Q: What is the starting design, and how does it sit on its target?

A: It is an antibody Fv against a DUF3168 domain-containing protein from Staphylococcus. All structures and outcomes here come from comparing computer predictions, not from measurement.

Target: MQSAQFQLFNYIFKQVSALGVPVITMRDYHDDVPYPFVMIQSMTDDEHKATFDSYTGRPSATLHIWGLDDDRGAHDALYMQVHNILSDDIALDGYTLFNAQINTNVSDNDTTEQTLIHTTINVEYDAH

Starting design: VH: QVHLVQSGSELKKPGASVKVSCKASGYIFTEESMKWVRQAPGQGLEWMGWILPEYEIPAYAQGFTGRFVFSLDTSVDTAFLEISSLKTEDTGIYYCATVLSSIDLETWKIKSYKDVWGRGTLVTVSS VL: QSVLTQPPSASGTPGQSVNISCSGSSSLLGKRGVYWYQQLPGTAPKLLIYRTNKRPSGVPDRFSGSKSDTSASLAISGLRSEDEADYYCATIVNPRRFKLFGGGTKLTVL

Folding the sequences together gives this model.
Amino acid sequence: MQSAQFQLFNYIFKQVSALGVPVITMRDYHDDVPYPFVMIQSMTDDEHKATFDSYTGRPSATLHIWGLDDDRGAHDALYMQVHNILSDDIALDGYTLFNAQINTNVSDNDTTEQTLIHTTINVEYDAH
Amino acid sequence: QVHLVQSGSELKKPGASVKVSCKASGYIFTEESMKWVRQAPGQGLEWMGWILPEYEIPAYAQGFTGRFVFSLDTSVDTAFLEISSLKTEDTGIYYCATVLSSIDLETWKIKSYKDVWGRGTLVTVSS
Amino acid sequence: QSVLTQPPSASGTPGQSVNISCSGSSSLLGKRGVYWYQQLPGTAPKLLIYRTNKRPSGVPDRFSGSKSDTSASLAISGLRSEDEADYYCATIVNPRRFKLFGGGTKLTVL
Repeated sequence: MQSAQFQLFNYIFKQVSALGVPVITMRDYHDDVPYPFVMIQSMTDDEHKATFDSYTGRPSATLHIWGLDDDRGAHDALYMQVHNILSDDIALDGYTLFNAQINTNVSDNDTTEQTLIHTTINVEYDAH
Repeated sequence: QVHLVQSGSELKKPGASVKVSCKASGYIFTEESMKWVRQAPGQGLEWMGWILPEYEIPAYAQGFTGRFVFSLDTSVDTAFLEISSLKTEDTGIYYCATVLSSIDLETWKIKSYKDVWGRGTLVTVSS
Repeated sequence: QSVLTQPPSASGTPGQSVNISCSGSSSLLGKRGVYWYQQLPGTAPKLLIYRTNKRPSGVPDRFSGSKSDTSASLAISGLRSEDEADYYCATIVNPRRFKLFGGGTKLTVL
């Protein structure tokens, strides 16, 4: 049985990929990935009491949506689709994730030759 | 230093299977995607797809979604390409490759960029 | 059209410059970076240019890249006999982030 954090990553990767946009990890940021795309930054769960009969952590993820500033409506639409995926209760193998707590930050990024919209999404779940 | 060490040449008959290995060293294997590239004799490069080792999520390019399977063994930092039901047109050199980079997380600029390739594994399929 | 087109061959003399072209549709090249690979005879490919005009560490500055909406170019100045190789352009295509390679250009240094 894989950890809740590992299963959460796979779940998000699969669900967001189904939206038809590129999905990458931090290590793939160096690729010239066509905009818009989603990057999943796996967060380490808080240290968990490794017991043979229970898990009591709060699985979490940070996602980044990168897009061009010339179509903010399309960026917002993609954000809403991702947000909807993250908001659902999630049934994993040996875990149920619920009560999603989502925080979003949107900023402009001018460090490239194009101005980009950078949306950062943090989500945490309760688990049992 | 970073190395990708591929298994040796293979000579097979049509209908057989082959499993090419690619052993990684010098970087954190589970944090880098492994790419596979084919080159038929006298032909150009053809992207086969990639696998994300930490989460074992493969993706296959068009034309590689059937008989080609990417897998890995993270206990020995090794990626595998398996080709089943071999055909003569599968003859070629199969490369594994990865990219290492560093990123400034305050500016999101790429600070360094390096590709690493295996030497290639020649698979010959002939009657 | 999801094709990158390169001339099958190019040639130059030692000390001169050569450009190797890579053509594609604006939907393919317009807002995407271009990668250039060198493949010396009997060896694995080596990345020369990433993101259109950037060089990895260890690649000499006599290799340079540029792009327009429908064309990319690898420029090699100060040609040397060891530059005789196959050269491939590539770009990344959605949604699975696969690289699409051009057909390759065989460079001969006379």

Numbering runs sequentially along each chain. The antibody surrounds the target's stretch from Met26 to Pro34. Heavy-chain CDR-H3 gathers around target Tyr29 and His30, with its Trp108 nestled among target Met26, Tyr29, Met39, His64, Trp66 and His118. Heavy-chain Glu31 and Glu32 form salt bridges with target Arg27, while the light-chain loops meet target Asp28, Asp31 and Asp32.

Q: What does the first trial show, with asparagine in place of light-chain Pro95?

A: It comes out ahead in the prediction and becomes the parent sequence. Proline, in CDR-L3, only grazes target Pro22. Asparagine rests against that residue and hydrogen-bonds to the backbone of target Gly20, which proline cannot do. That bond may help, but other contacts shift too: light-chain Lys54 gains a salt bridge with target Glu113, and heavy-chain Ile57 leaves target Phe13.

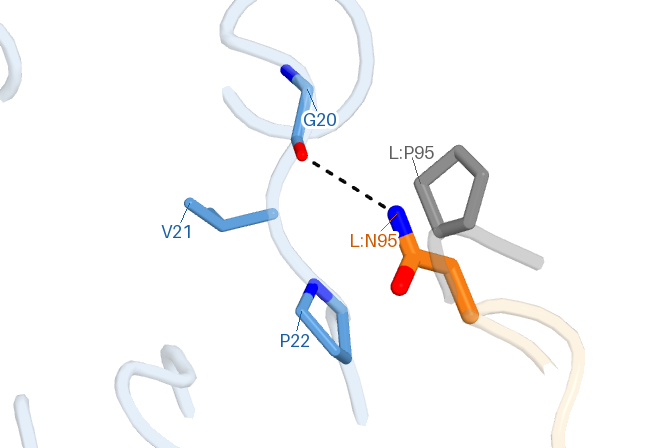
Asparagine (orange) in place of light-chain Pro95 (gray), with target Gly20, Val21 and Pro22 (blue). Each close-up shows one of several predicted models, with close polar atoms joined by dashes; the discussion ignores those that don't recur across predictions.

Q: What about threonine in place of heavy-chain Val99?

A: The prediction is essentially level, so valine stays. These similarly shaped side chains both lie against target His30 from CDR-H3, and threonine's hydroxyl brings no evident benefit. Heavy-chain Ser101 gains a hydrogen bond to that histidine, while heavy-chain Thr107 loses its packing against target Thr111.

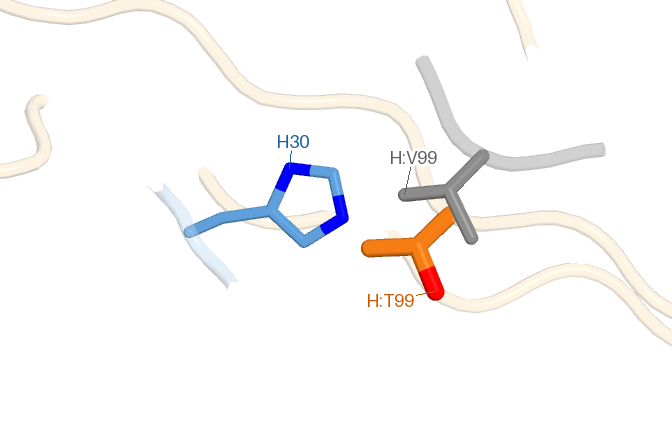
Threonine in place of heavy-chain Val99, beside target His30.

Q: And methionine in place of heavy-chain Ile103?

A: The calculation disfavors it, and isoleucine is kept. Isoleucine, in CDR-H3, leans on target Tyr29, and methionine reaches target Met26 as well. However, backbone hydrogen bonds disappear between heavy-chain Trp108 and target Tyr29, and between heavy-chain Glu31 and target Arg27. The longer, more flexible side chain may unsettle its neighbors.

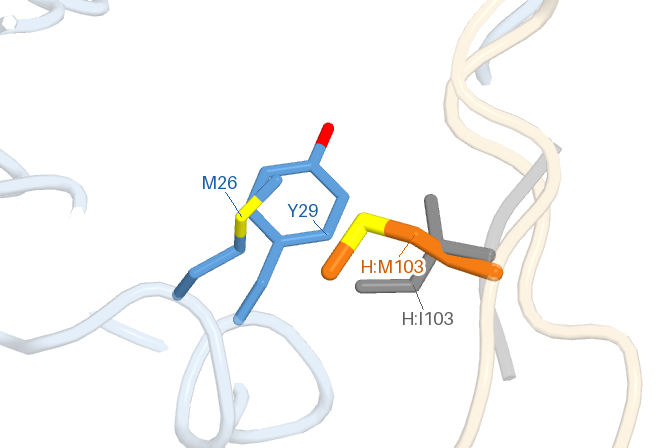
Methionine in place of heavy-chain Ile103, with target Met26 and Tyr29.

Q: How does valine in place of heavy-chain Tyr113 fare?

A: This replacement is favored by the calculation and joins the parent sequence. Tyrosine, near the end of CDR-H3, presses against target His30, whereas valine only brushes it. Heavy-chain Ile57 returns to target Phe13, but light-chain Tyr35 and Ile92 stop packing against target Asp32. The contacts do not explain the gain, though a smaller residue might relieve crowding.

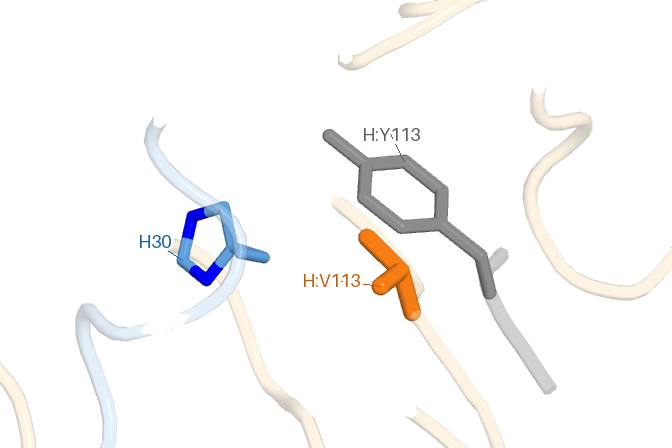
Valine in place of heavy-chain Tyr113, beside target His30.

Q: What happens with proline back in place of light-chain Asn95?

A: The calculation has no real preference, and asparagine remains. The hydrogen bond to target Gly20 goes, and contact with target Val21 and Pro22 becomes faint, while light-chain Asn94 regains target Pro34. Asparagine's earlier advantage therefore seems to depend on its surroundings, which now include heavy-chain Val113.

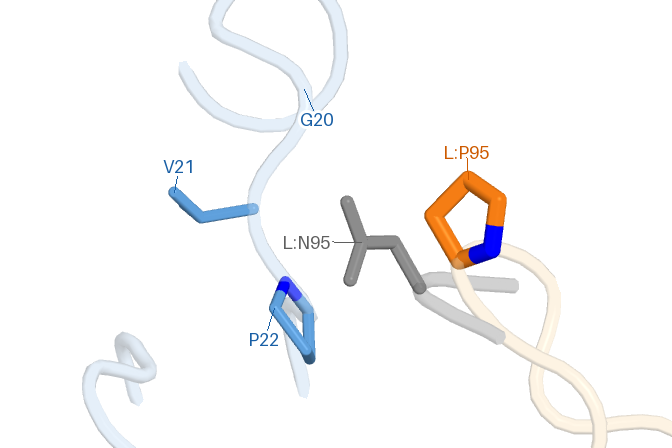
Proline in place of light-chain Asn95, with target Gly20, Val21 and Pro22.

Q: What does glutamate in place of light-chain Tyr35 do?

A: It comes out far behind in the prediction and is dropped. Tyrosine, in CDR-L1, hydrogen-bonds to the backbone of target Asp32. With glutamate, the complex cannot be modelled reliably, so its contacts are unknown. A plausible cause is repulsion from the negative charges of target Asp31 and Asp32.

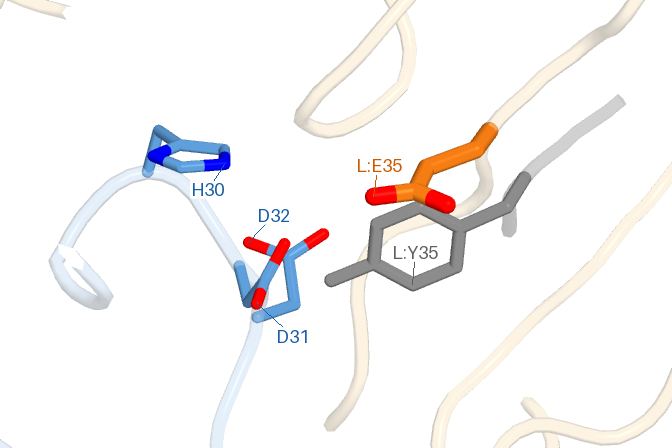
Glutamate in place of light-chain Tyr35, with target His30, Asp31 and Asp32.

Q: How about glycine in place of heavy-chain Ser101?

A: Glycine is disfavored by the calculation, so serine stays. In this parent sequence, the CDR-H3 serine hydrogen-bonds to the backbone of target Arg27. Glycine has no hydroxyl and scarcely reaches that residue. The missing bond, perhaps along with a looser loop, could account for the setback.

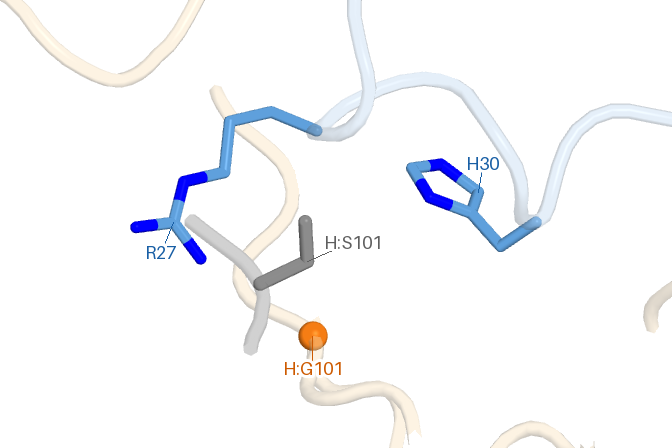
Glycine in place of heavy-chain Ser101, with target Arg27 and His30.

Q: What comes of leucine in place of light-chain Tyr35?

A: It is about even with the parent sequence in the prediction, and tyrosine is retained. Leucine gives up the hydrogen bond to target Asp32 and makes no lasting contact with the target. That bond thus appears dispensable, which suggests that glutamate's problem is its charge.

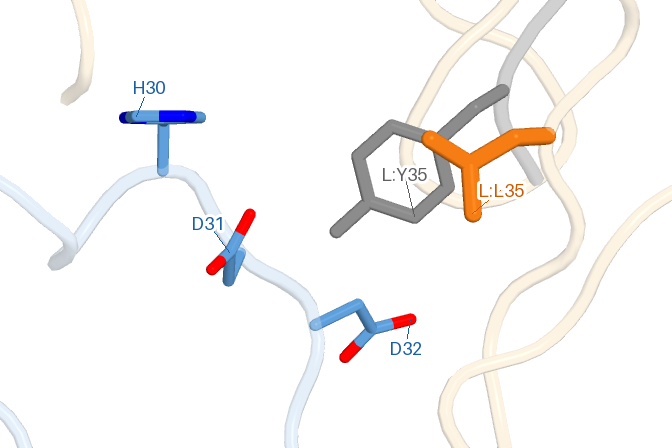
Leucine in place of light-chain Tyr35, with target His30, Asp31 and Asp32.

Q: And proline in place of heavy-chain Ile103?

A: The calculation strongly disfavors this replacement, and it is set aside. Isoleucine by now touches both target Met26 and Tyr29, but proline keeps only Met26. Light-chain Arg51 also loses its hydrogen bond to the backbone of target Tyr29. Proline may bend the loop unhelpfully. Taken with methionine, this suggests that the site needs isoleucine's shape as well as its hydrophobicity.

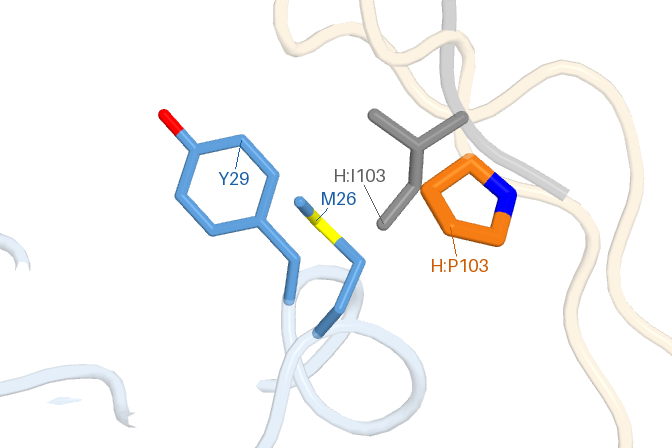
Proline in place of heavy-chain Ile103, with target Met26 and Tyr29.

Q: What is the effect of glycine in place of light-chain Arg97?

A: The prediction hardly moves, and arginine stays. From CDR-L3, arginine forms salt bridges with target Asp28 and Asp31, hydrogen-bonds to the backbone of target Val23, and lies along target Ile24, Asp28 and Val33. Glycine holds none of these contacts. Arginine's interactions may only just repay the cost of immobilizing a long, charged side chain and stripping away its water.

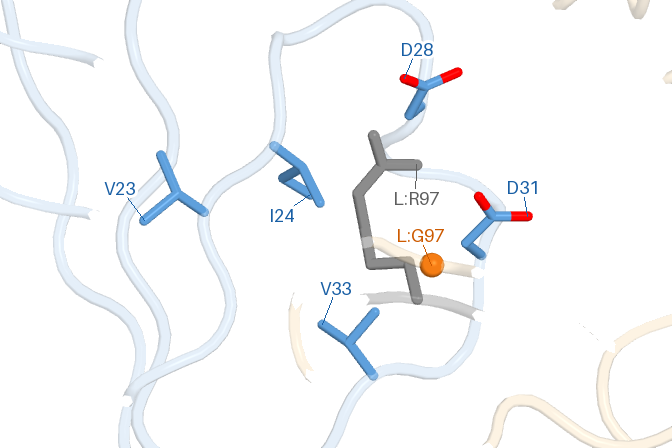
Glycine in place of light-chain Arg97, with target Val23, Ile24, Asp28, Asp31 and Val33.

Q: How does lysine in place of heavy-chain Tyr55 turn out?

A: Lysine lands far behind in the prediction and is not carried forward. This CDR-H2 tyrosine meets target Phe6, Phe9 and Ser42 in the starting design, but has no consistent target contact in the parent sequence. The lysine variant yields no trustworthy arrangement, so contacts cannot explain the drop. Possibly a positive charge suits the nearby aromatic helix surface poorly, or the ring supports its own loop.

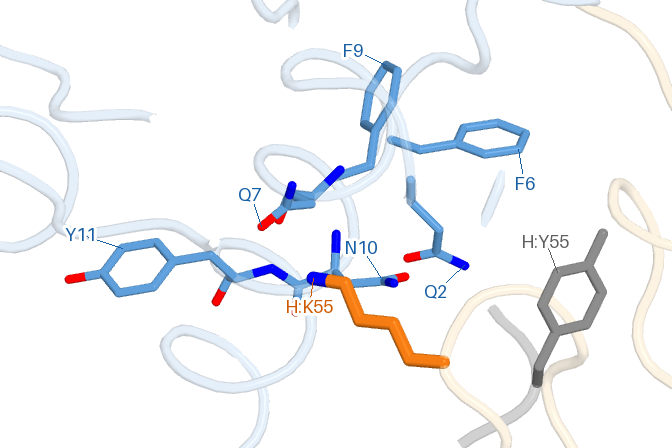
Lysine in place of heavy-chain Tyr55, laid onto the parent sequence's pose, with target Phe6, Phe9, Asn10 and neighbors.

Q: What about leucine in place of light-chain Arg97?

A: Leucine comes out ahead in the prediction and enters the parent sequence. It forgoes arginine's salt bridges and hydrogen bond but still fits against target Ile24, Asp28 and Val33, and light-chain Tyr35 gains a hydrogen bond to target Asp31. Since glycine merely matches arginine, the likely benefit is hydrophobic packing without the cost of burying a charge.

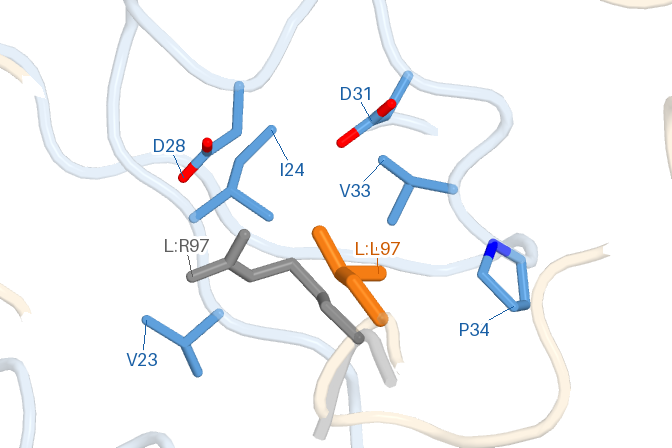
Leucine in place of light-chain Arg97, with target Val23, Ile24, Asp28, Asp31, Val33 and Pro34.

Q: And isoleucine in place of heavy-chain Leu52?

A: The calculation favors it, making this the parent sequence. Leucine, in CDR-H2, contacts target Phe13, while isoleucine sits against target Arg27. Heavy-chain Glu31 and Glu32 lose their salt bridges to that arginine, and heavy-chain Thr30 gains a backbone hydrogen bond to it. Heavy-chain Glu54 now meets target Phe9 and forms a backbone hydrogen bond with target Asn10. Branching closer to the backbone may reseat these loops against the target's helices.

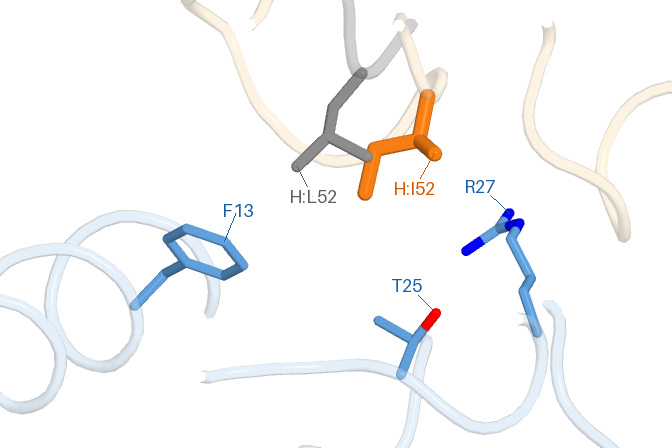
Isoleucine in place of heavy-chain Leu52, with target Phe13, Thr25 and Arg27.

Q: What happens with arginine in place of light-chain Asn95?

A: It falls behind in the prediction, so asparagine stays. Arginine lies across target Gly20, Val21 and Pro22 but lacks the hydrogen bond to Gly20. Proline also lacks that bond and can match asparagine, so the likelier difficulty is a bulky, charged side chain on an uncharged patch.

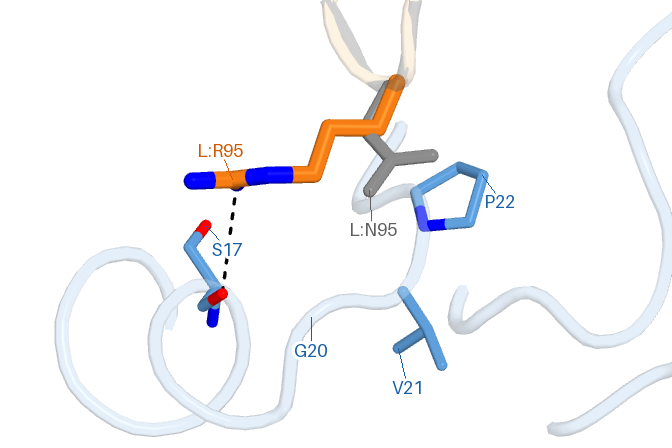
Arginine in place of light-chain Asn95, with target Ser17, Gly20, Val21 and Pro22.

Q: How does serine in place of light-chain Leu97 compare?

A: Serine is disfavored by the calculation, and leucine is kept. Leucine's snug contact with target Ile24, Asp28 and Val33 gives way to glancing touches on these and Asp31, and heavy-chain Val113 no longer rests on target His30. A small polar residue probably leaves this partly hydrophobic patch underfilled.

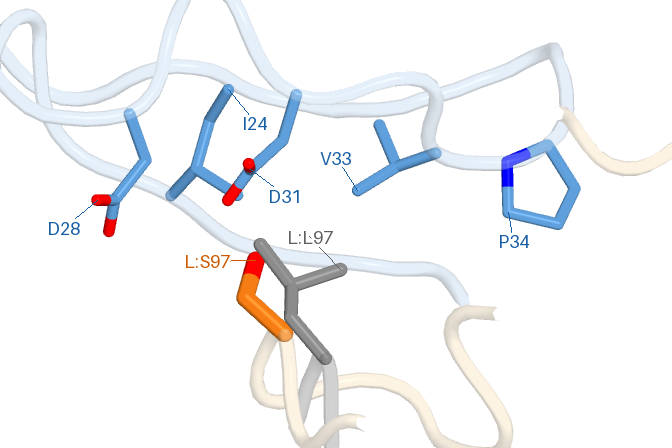
Serine in place of light-chain Leu97, with target Ile24, Asp28, Asp31, Val33 and Pro34.

Q: Which design is best overall?

A: The one combining heavy-chain Ile52 and Val113 with light-chain Asn95 and Leu97. It comes out far ahead of the starting design in the prediction, and its interface is modelled with confidence.

Final design: VH: QVHLVQSGSELKKPGASVKVSCKASGYIFTEESMKWVRQAPGQGLEWMGWIIPEYEIPAYAQGFTGRFVFSLDTSVDTAFLEISSLKTEDTGIYYCATVLSSIDLETWKIKSVKDVWGRGTLVTVSS VL: QSVLTQPPSASGTPGQSVNISCSGSSSLLGKRGVYWYQQLPGTAPKLLIYRTNKRPSGVPDRFSGSKSDTSASLAISGLRSEDEADYYCATIVNNRLFKLFGGGTKLTVL

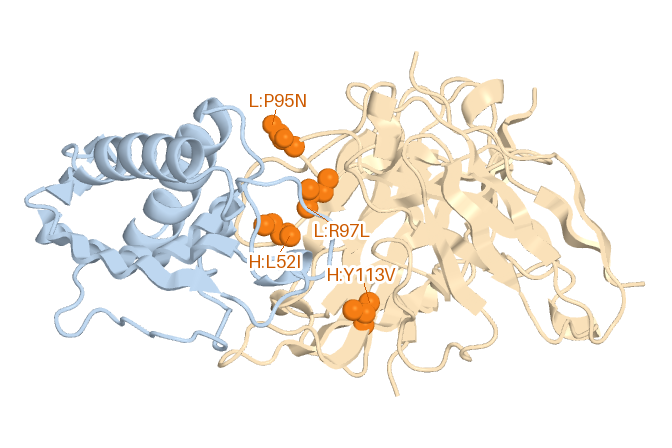
The whole final complex, with the target pale blue, the binder pale orange and the side chains that differ from the start as orange spheres.

Q: What does this target want from a binder?

A: The predictions favor a close fit around target Met26 to Val33. Heavy-chain Trp108 makes the broadest contact, though no trial tests it. Near it, they favor heavy-chain Ile103 against target Met26 and Tyr29, serine over glycine at heavy-chain 101, and compact residues beside target His30: valine at heavy-chain 113, and valine or threonine at heavy-chain 99.

They also favor heavy-chain Ile52 against target Arg27, with heavy-chain Tyr55 ending up on target Phe13. Light-chain 97 does best with hydrophobic leucine against target Ile24 and Val33, despite the aspartates nearby. Light-chain 95 suits asparagine, although proline can match it, and light-chain 35 accepts tyrosine or leucine.

The calculation most strongly discourages glutamate at light-chain 35, lysine at heavy-chain 55 and proline at heavy-chain 103. It also disfavors methionine at heavy-chain 103, arginine at light-chain 95 and serine at light-chain 97. Across these predictions, a well-fitting side chain can be worth more than one that makes additional contacts.